Student: How does a binder grip a sheet where greasy side chains lie among arginines, histidines and small hydroxyl groups? That is the problem on this target, an SRPBCC family protein from Actinomycetes.

The target: MKVSHAVPLQVPIESVNLEEWIFSLSDEDYQAASPAHRAASVTSSNGVRGTINVESIGGTLIIQHYREVAAGARGFELLSPRSRGYLFHLIPIPAEVRWTMTAAPRGANESELRCVVEFNLSPVLRLLSLTIATGWFVRRHVVGETYGFARDIERKYAARTQNPEERSRSRG

The starting minibinder, 67 residues long: GKSLAEQYKEFMEKFVVKFIRLSGEEADKKGNKDKKYLYVAPTPEQIDEAYRFAAFVFFFLKLKENR

Backbone model:
Amino acid sequence: MKVSHAVPLQVPIESVNLEEWIFSLSDEDYQAASPAHRAASVTSSNGVRGTINVESIGGTLIIQHYREVAAGARGFELLSPRSRGYLFHLIPIPAEVRWTMTAAPRGANESELRCVVEFNLSPVLRLLSLTIATGWFVRRHVVGETYGFARDIERKYAARTQNPEERSRSRG
Amino acid sequence: GKSLAEQYKEFMEKFVVKFIRLSGEEADKKGNKDKKYLYVAPTPEQIDEAYRFAAFVFFFLKLKENR
Repeated sequence: MKVSHAVPLQVPIESVNLEEWIFSLSDEDYQAASPAHRAASVTSSNGVRGTINVESIGGTLIIQHYREVAAGARGFELLSPRSRGYLFHLIPIPAEVRWTMTAAPRGANESELRCVVEFNLSPVLRLLSLTIATGWFVRRHVVGETYGFARDIERKYAARTQNPEERSRSRG
Repeated sequence: GKSLAEQYKEFMEKFVVKFIRLSGEEADKKGNKDKKYLYVAPTPEQIDEAYRFAAFVFFFLKLKENR
């Protein structure tokens, strides 16, 4: 199951650094991006960066163990091969989750942020997911969090593209 | 008035959140600047073990609550 959503970023593409953003995302800012977000911690183990994300989607508590596959200013790809969903906060459900974010230019002072989340479930769990509307909950979550992440990126990178002489904005 | 199910969900979420935060902040104990010292990320297995233990603790304490 793969869900994709894109939102505008009101910052130039040159100011965006998604690699820096994801590996410096605080627990507080992660939680502010979605009502489903519960906790996050950036990790590093044997030179492999990652993040542990805790979220509650459709009544399932999900713990993601993301490891970096690729990262750069214009995007990243994280893979969590052993994610754990706890249905009703009780019943463990294994999943593999891939999280990709990319930024592309959209205009001189505007970019586009695309968030892609891919949930890989066993064949049996895929069939079960249809009976409990898992796709609807996941899509709704991805749409909302993409917007929340976009707002966080805008706040952090608009300030960073601002040099001490950001006079065009100050005048008006 | 919270139902037992709601109490359980809140307990488990608080436990997991605290477990993740403590593991991720372990190196910061020495003044919030030494992030590299003994930063130990929990593995999925460590979290699963802690999760099952927390669930057991919750229900055990509920059995004792009605002494």

Tutor: It has to cover the greasy patch while giving the polar groups partners. The binder begins with two helices and their connecting loop laid across the target's I52, V54, L61 and I63, reaching R38, R82, R84 and H89 around them. All structures and changes in binding here come from computation, not measurement. Each mutant is compared with the working design, the best so far.

Student: What do Y8H, E13D and G24K do to the binder?

Tutor: Predicted binding is weaker. Originally, binder Y8 hydrogen-bonds to the backbone of target H89, and E13 forms a salt bridge with target R38. The mutant cannot be placed reliably, so its contacts cannot tell us which replacement is responsible.

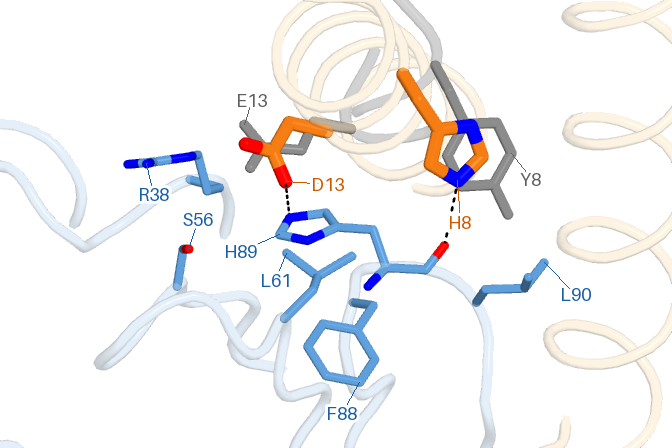
E13D and Y8H near target R38, H89 and L90, with old side chains gray, new ones orange and target residues blue. Only one of the repeated predictions is pictured each time, with dashes for its possible hydrogen bonds; the text goes by what most predictions agree on, which may be fewer bonds.

Student: And Y8H with Y37E and P44I?

Tutor: Computed binding goes down, again with no dependable pose. Binder Y37 has no regular partner to lose, whereas P44 rests against target H65 and R82. Proline often suits the beginning of a helix, so its removal may matter, as may the shorter ring at position 8.

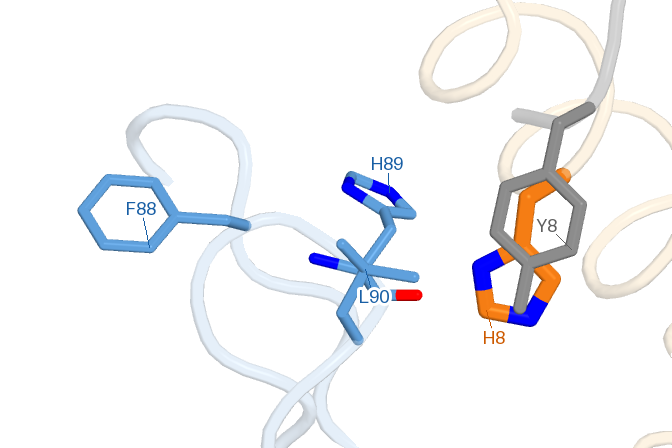
Y8H beside target F88, H89 and L90.

Student: How about V17L, Y39L and P44H?

Tutor: That mutant is inferior by the score, and the binder shifts. Its L17 touches target R38 and V54, where valine touches R38 and A39. In the loop, L39 hydrogen-bonds to target S41 through its backbone but leaves T43, while H44 trades target H65 and R82 for R84. Contacts form elsewhere, but binder E13 loses its hydrogen bond to target H89.

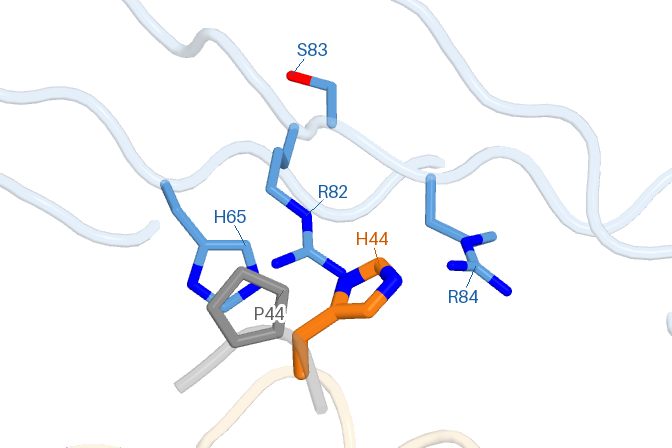
P44H among target H65, R82 and R84.

Student: What happens with E13K, Y39F and E45R?

Tutor: Predicted binding is far weaker, and the pose is uncertain. In the working design, E13 and E45 pair with target R38 and R82. Reversing both charges would set positive groups against arginines, a likely source of repulsion.

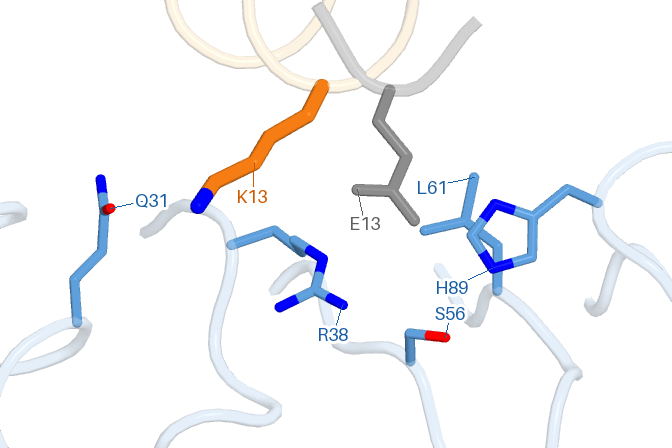
E13K near target Q31, R38 and H89.

Student: Suppose the replacements are V17A, Y37E and Y39F.

Tutor: Computed binding goes up, and this becomes the working design. The smaller A17 only grazes target R38 and A39. F39, lacking tyrosine's hydroxyl, loses the hydrogen bond to target S41 and brushes V42, T43 and S44. Binder position 37 still has no lasting contact. These lighter contacts do not explain the gain, and no single replacement can take the credit.

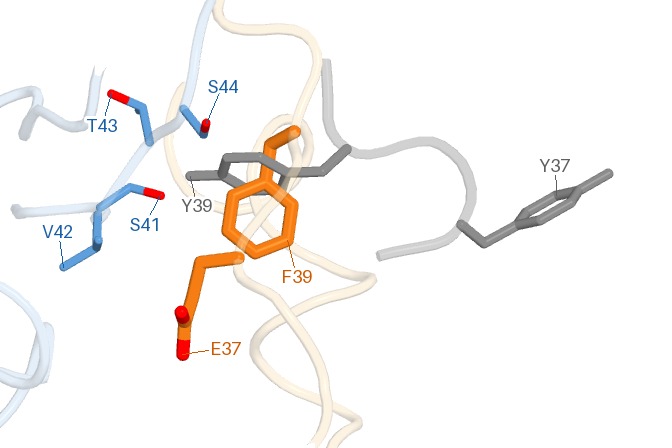
Y39F and Y37E with target S41, V42, T43 and S44.

Student: From there, what about E13T, I20W and E45F?

Tutor: By the score it is far inferior, with no trustworthy placement. Neither threonine nor phenylalanine can keep the salt bridges to target R38 and R82. Binder I20 also sits against target I52, where tryptophan may be too bulky.

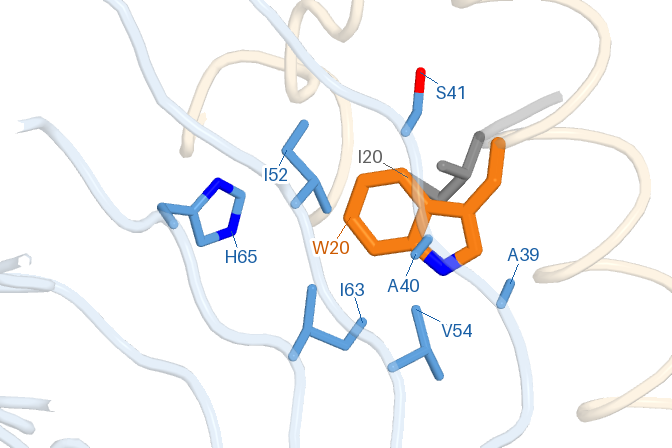
I20W, overlaid on the working design's pose, near target I52, V54 and I63.

Student: And K9L, E13D and E45Y?

Tutor: Computed binding drops sharply, leaving the new contacts unknown. Binder K9 normally lies against target H89. Aspartate preserves the charge at position 13, but tyrosine removes the one facing target R82, which plausibly contributes.

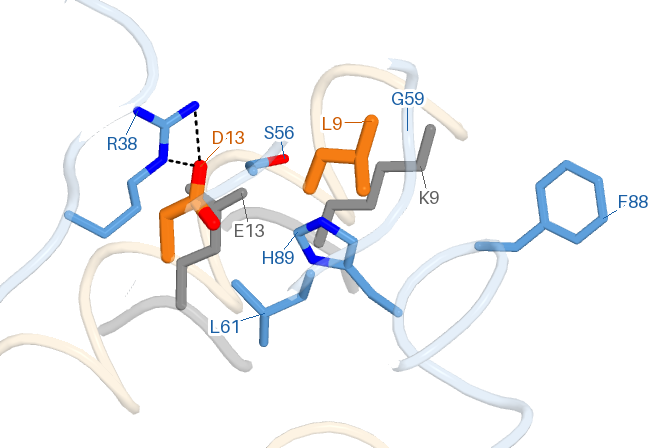
E13D and K9L near target R38, F88 and H89.

Student: What comes of E13I, R21K and T43Q?

Tutor: Predicted binding weakens. I13 still leans on target R38 and H89, but it can make neither the salt bridge nor the hydrogen bond. K21 loses arginine's salt bridge to target D27, and binder Q43 gives up a faint touch on target H65. Packing alone seems a poor substitute for those polar pairings.

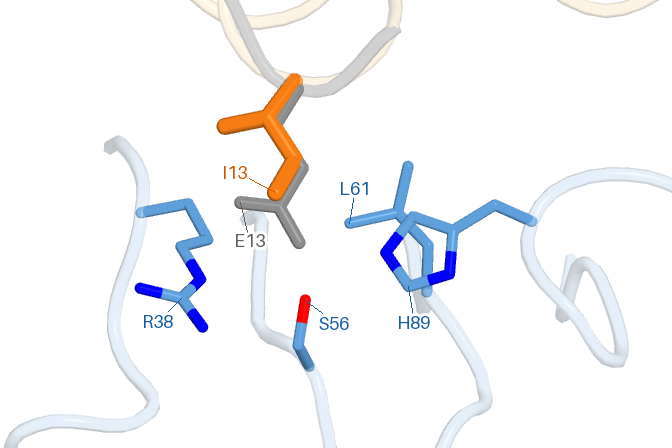
E13I beside target R38, L61 and H89.

Student: How does E13D fare with E26K and P44I?

Tutor: It is much inferior by the score, and no pose is convincing. Binder E26 has no stable target partner, while P44 nestles against target H65, R82 and R84. Both mutants with P44I so far lose ground, which casts suspicion on it without isolating it.

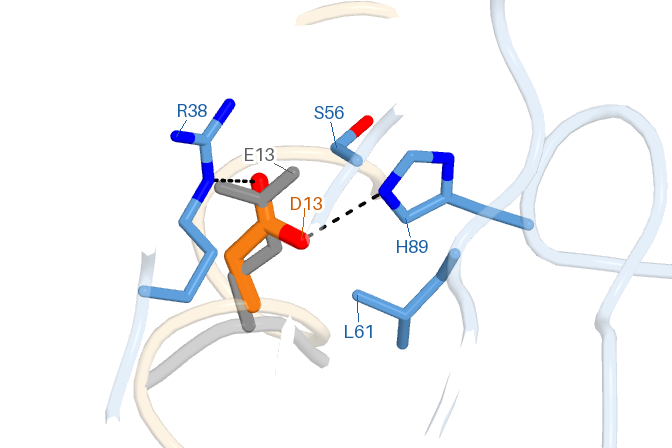
E13D with target R38, S56, L61 and H89.

Student: What about K9Y, F39Y and E45H?

Tutor: Predicted binding is much weaker, with the binder's position unresolved. F39Y merely restores the original loop residue, and K9Y changes a neighbour of target H89. Histidine cannot supply the negative charge that binder E45 offers target R82, so that lost pair is again a suspect.

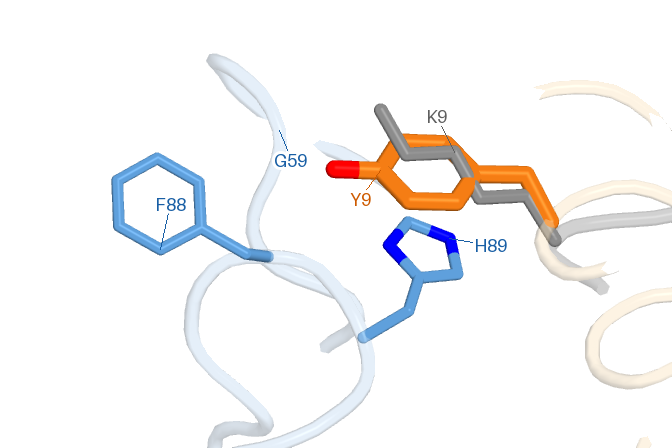
K9Y near target G59, F88 and H89.

Student: And K9L, P44E and Y51F together?

Tutor: Computed binding goes down steeply, and no reliable pose emerges. Y51, on the binder's second helix, fits against target L61, Y86 and H89 and hydrogen-bonds to the H89 backbone. Phenylalanine keeps the ring without the hydroxyl. That could be costly, though the other replacements also alter interface residues.

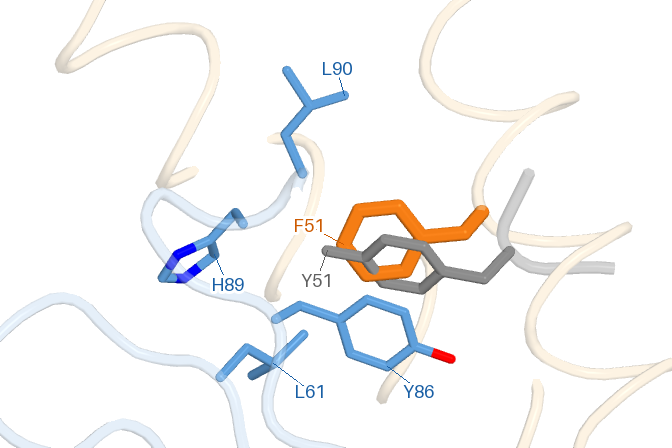
Y51F among target L61, Y86, H89 and L90.

Student: What do Y8T, I20H and A41M give?

Tutor: Far weaker predicted binding, without a credible placement. Threonine is probably too short to reach the target H89 backbone as Y8 does, and histidine would bring polarity to the greasy target I52. Methionine needs more room than binder A41, which lies against target T43.

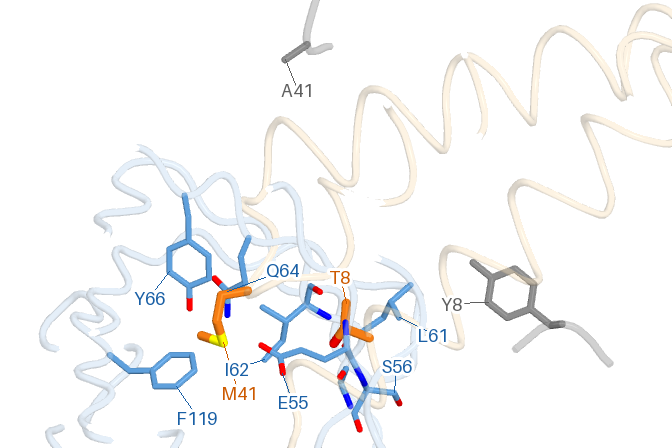
Y8T and A41M, overlaid on the working design's pose, with target residues including S56, L61 and Y66.

Student: How about Y8H, K9F and E37S?

Tutor: This mutant is inferior by the score. H8 still contacts target H89 and L90 but loses the backbone hydrogen bond. F9 keeps target H89 and adds F88, while binder position 37 stays unengaged. The extra aromatic contact may fail to repay the loss of tyrosine's hydroxyl.

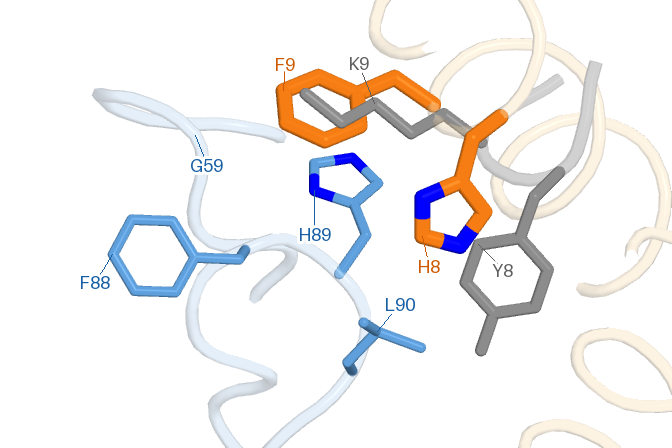
Y8H and K9F beside target F88, H89 and L90.

Student: And E13N, I20F and P42H?

Tutor: Computed binding falls a long way, and the pose is in doubt. Asparagine has no charge to pair with target R38. Binder I20 and P42 both touch target I52 in the working design, so two aromatic rings might crowd that spot.

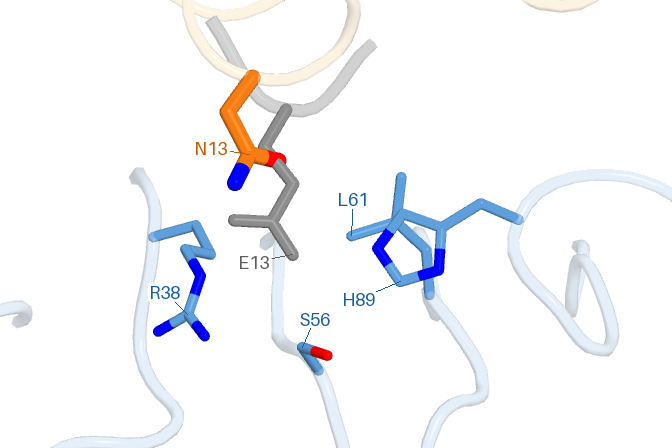
E13N, overlaid on the working design's pose, near target R38 and H89.

Student: What happens with E13D, F19L and G24K?

Tutor: Predicted binding is far stronger, and all three enter the working design. D13 keeps the salt bridge to target R38 and the hydrogen bond to H89, though it no longer packs against that histidine. Binder position 19 still has no steady contact, and K24, like glycine, only skims target S41.

The gains appear elsewhere. Binder R21 hydrogen-bonds to the target R38 backbone, and F39 settles against target S41 and forms a backbone-to-backbone hydrogen bond with S44. Some packing by binder A41, P42 and I47 is lost. This reseating may explain the improvement. E13D and G24K also occur in the first mutant, so their company evidently matters.

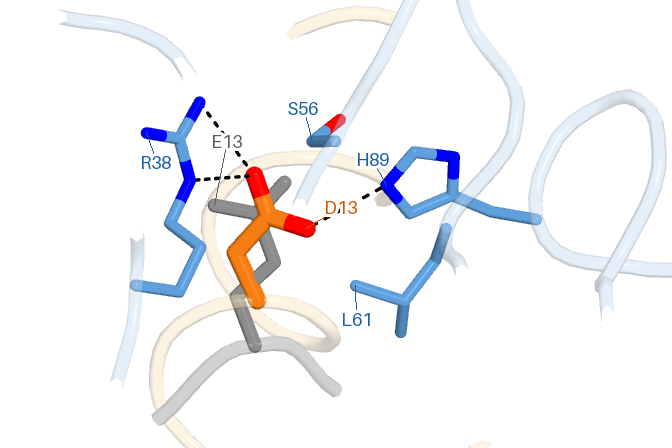
E13D near target R38, L61 and H89.

Student: What about V16I, A17L and L38Y?

Tutor: Computed binding goes down greatly. Binder V16 touches target V54, L61 and I63, but I16 keeps only V54. L17 meets target A39 instead of R38, and binder position 38 still just brushes target S44. Binder R21 loses its hydrogen bond to target R38, and F39 its packing on target S41. The larger helix side chains may prop the binder away from the sheet.

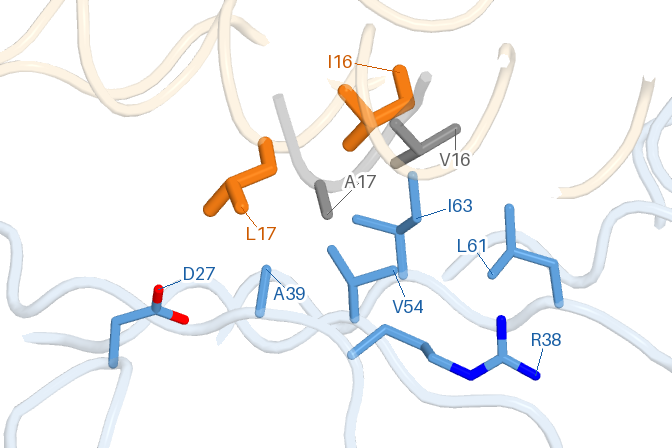
V16I and A17L facing target R38, A39, V54, L61 and I63.

Student: Which design is best overall?

Tutor: The one carrying E13D, V17A, F19L, G24K, Y37E and Y39F, whose predicted binding is far stronger than the starting design's, with a confidently modelled interface.

Its sequence: GKSLAEQYKEFMDKFVAKLIRLSKEEADKKGNKDKKELFVAPTPEQIDEAYRFAAFVFFFLKLKENR

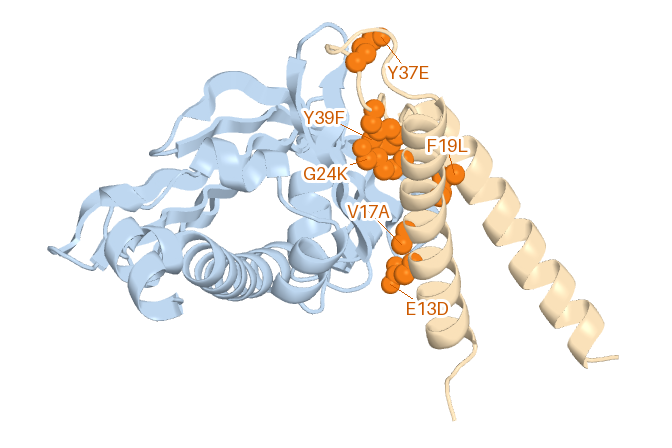
The final complex, with the target pale blue, the binder pale orange and side chains that differ from the start as orange spheres.

Student: So what does this target want from a binder?

Tutor: The predictions favor a compact greasy centre: binder V16 on target V54, L61 and I63, I47 on target I63, and I20 and A41 on target I52, with a small A17 nearby. They favor tyrosines at binder positions 8 and 51, hydrogen-bonded to the backbone of target H89, with K9 alongside. Around the edge, charges are complementary: binder D13, E45 and D48 meet target R38, R82 and R84 respectively, and binder R21 meets target D27. The binder's loop, through E37, F39 and V40, follows the target from S41 to N46, and P44 sits against target H65 and R82.

Because the replacements come in groups, the warnings are inferences. The predictions disfavor removing the acid at binder position 13 or 45, putting aromatic rings at 20, enlarging 16 and 17, and replacing Y8, K9, P44 or Y51.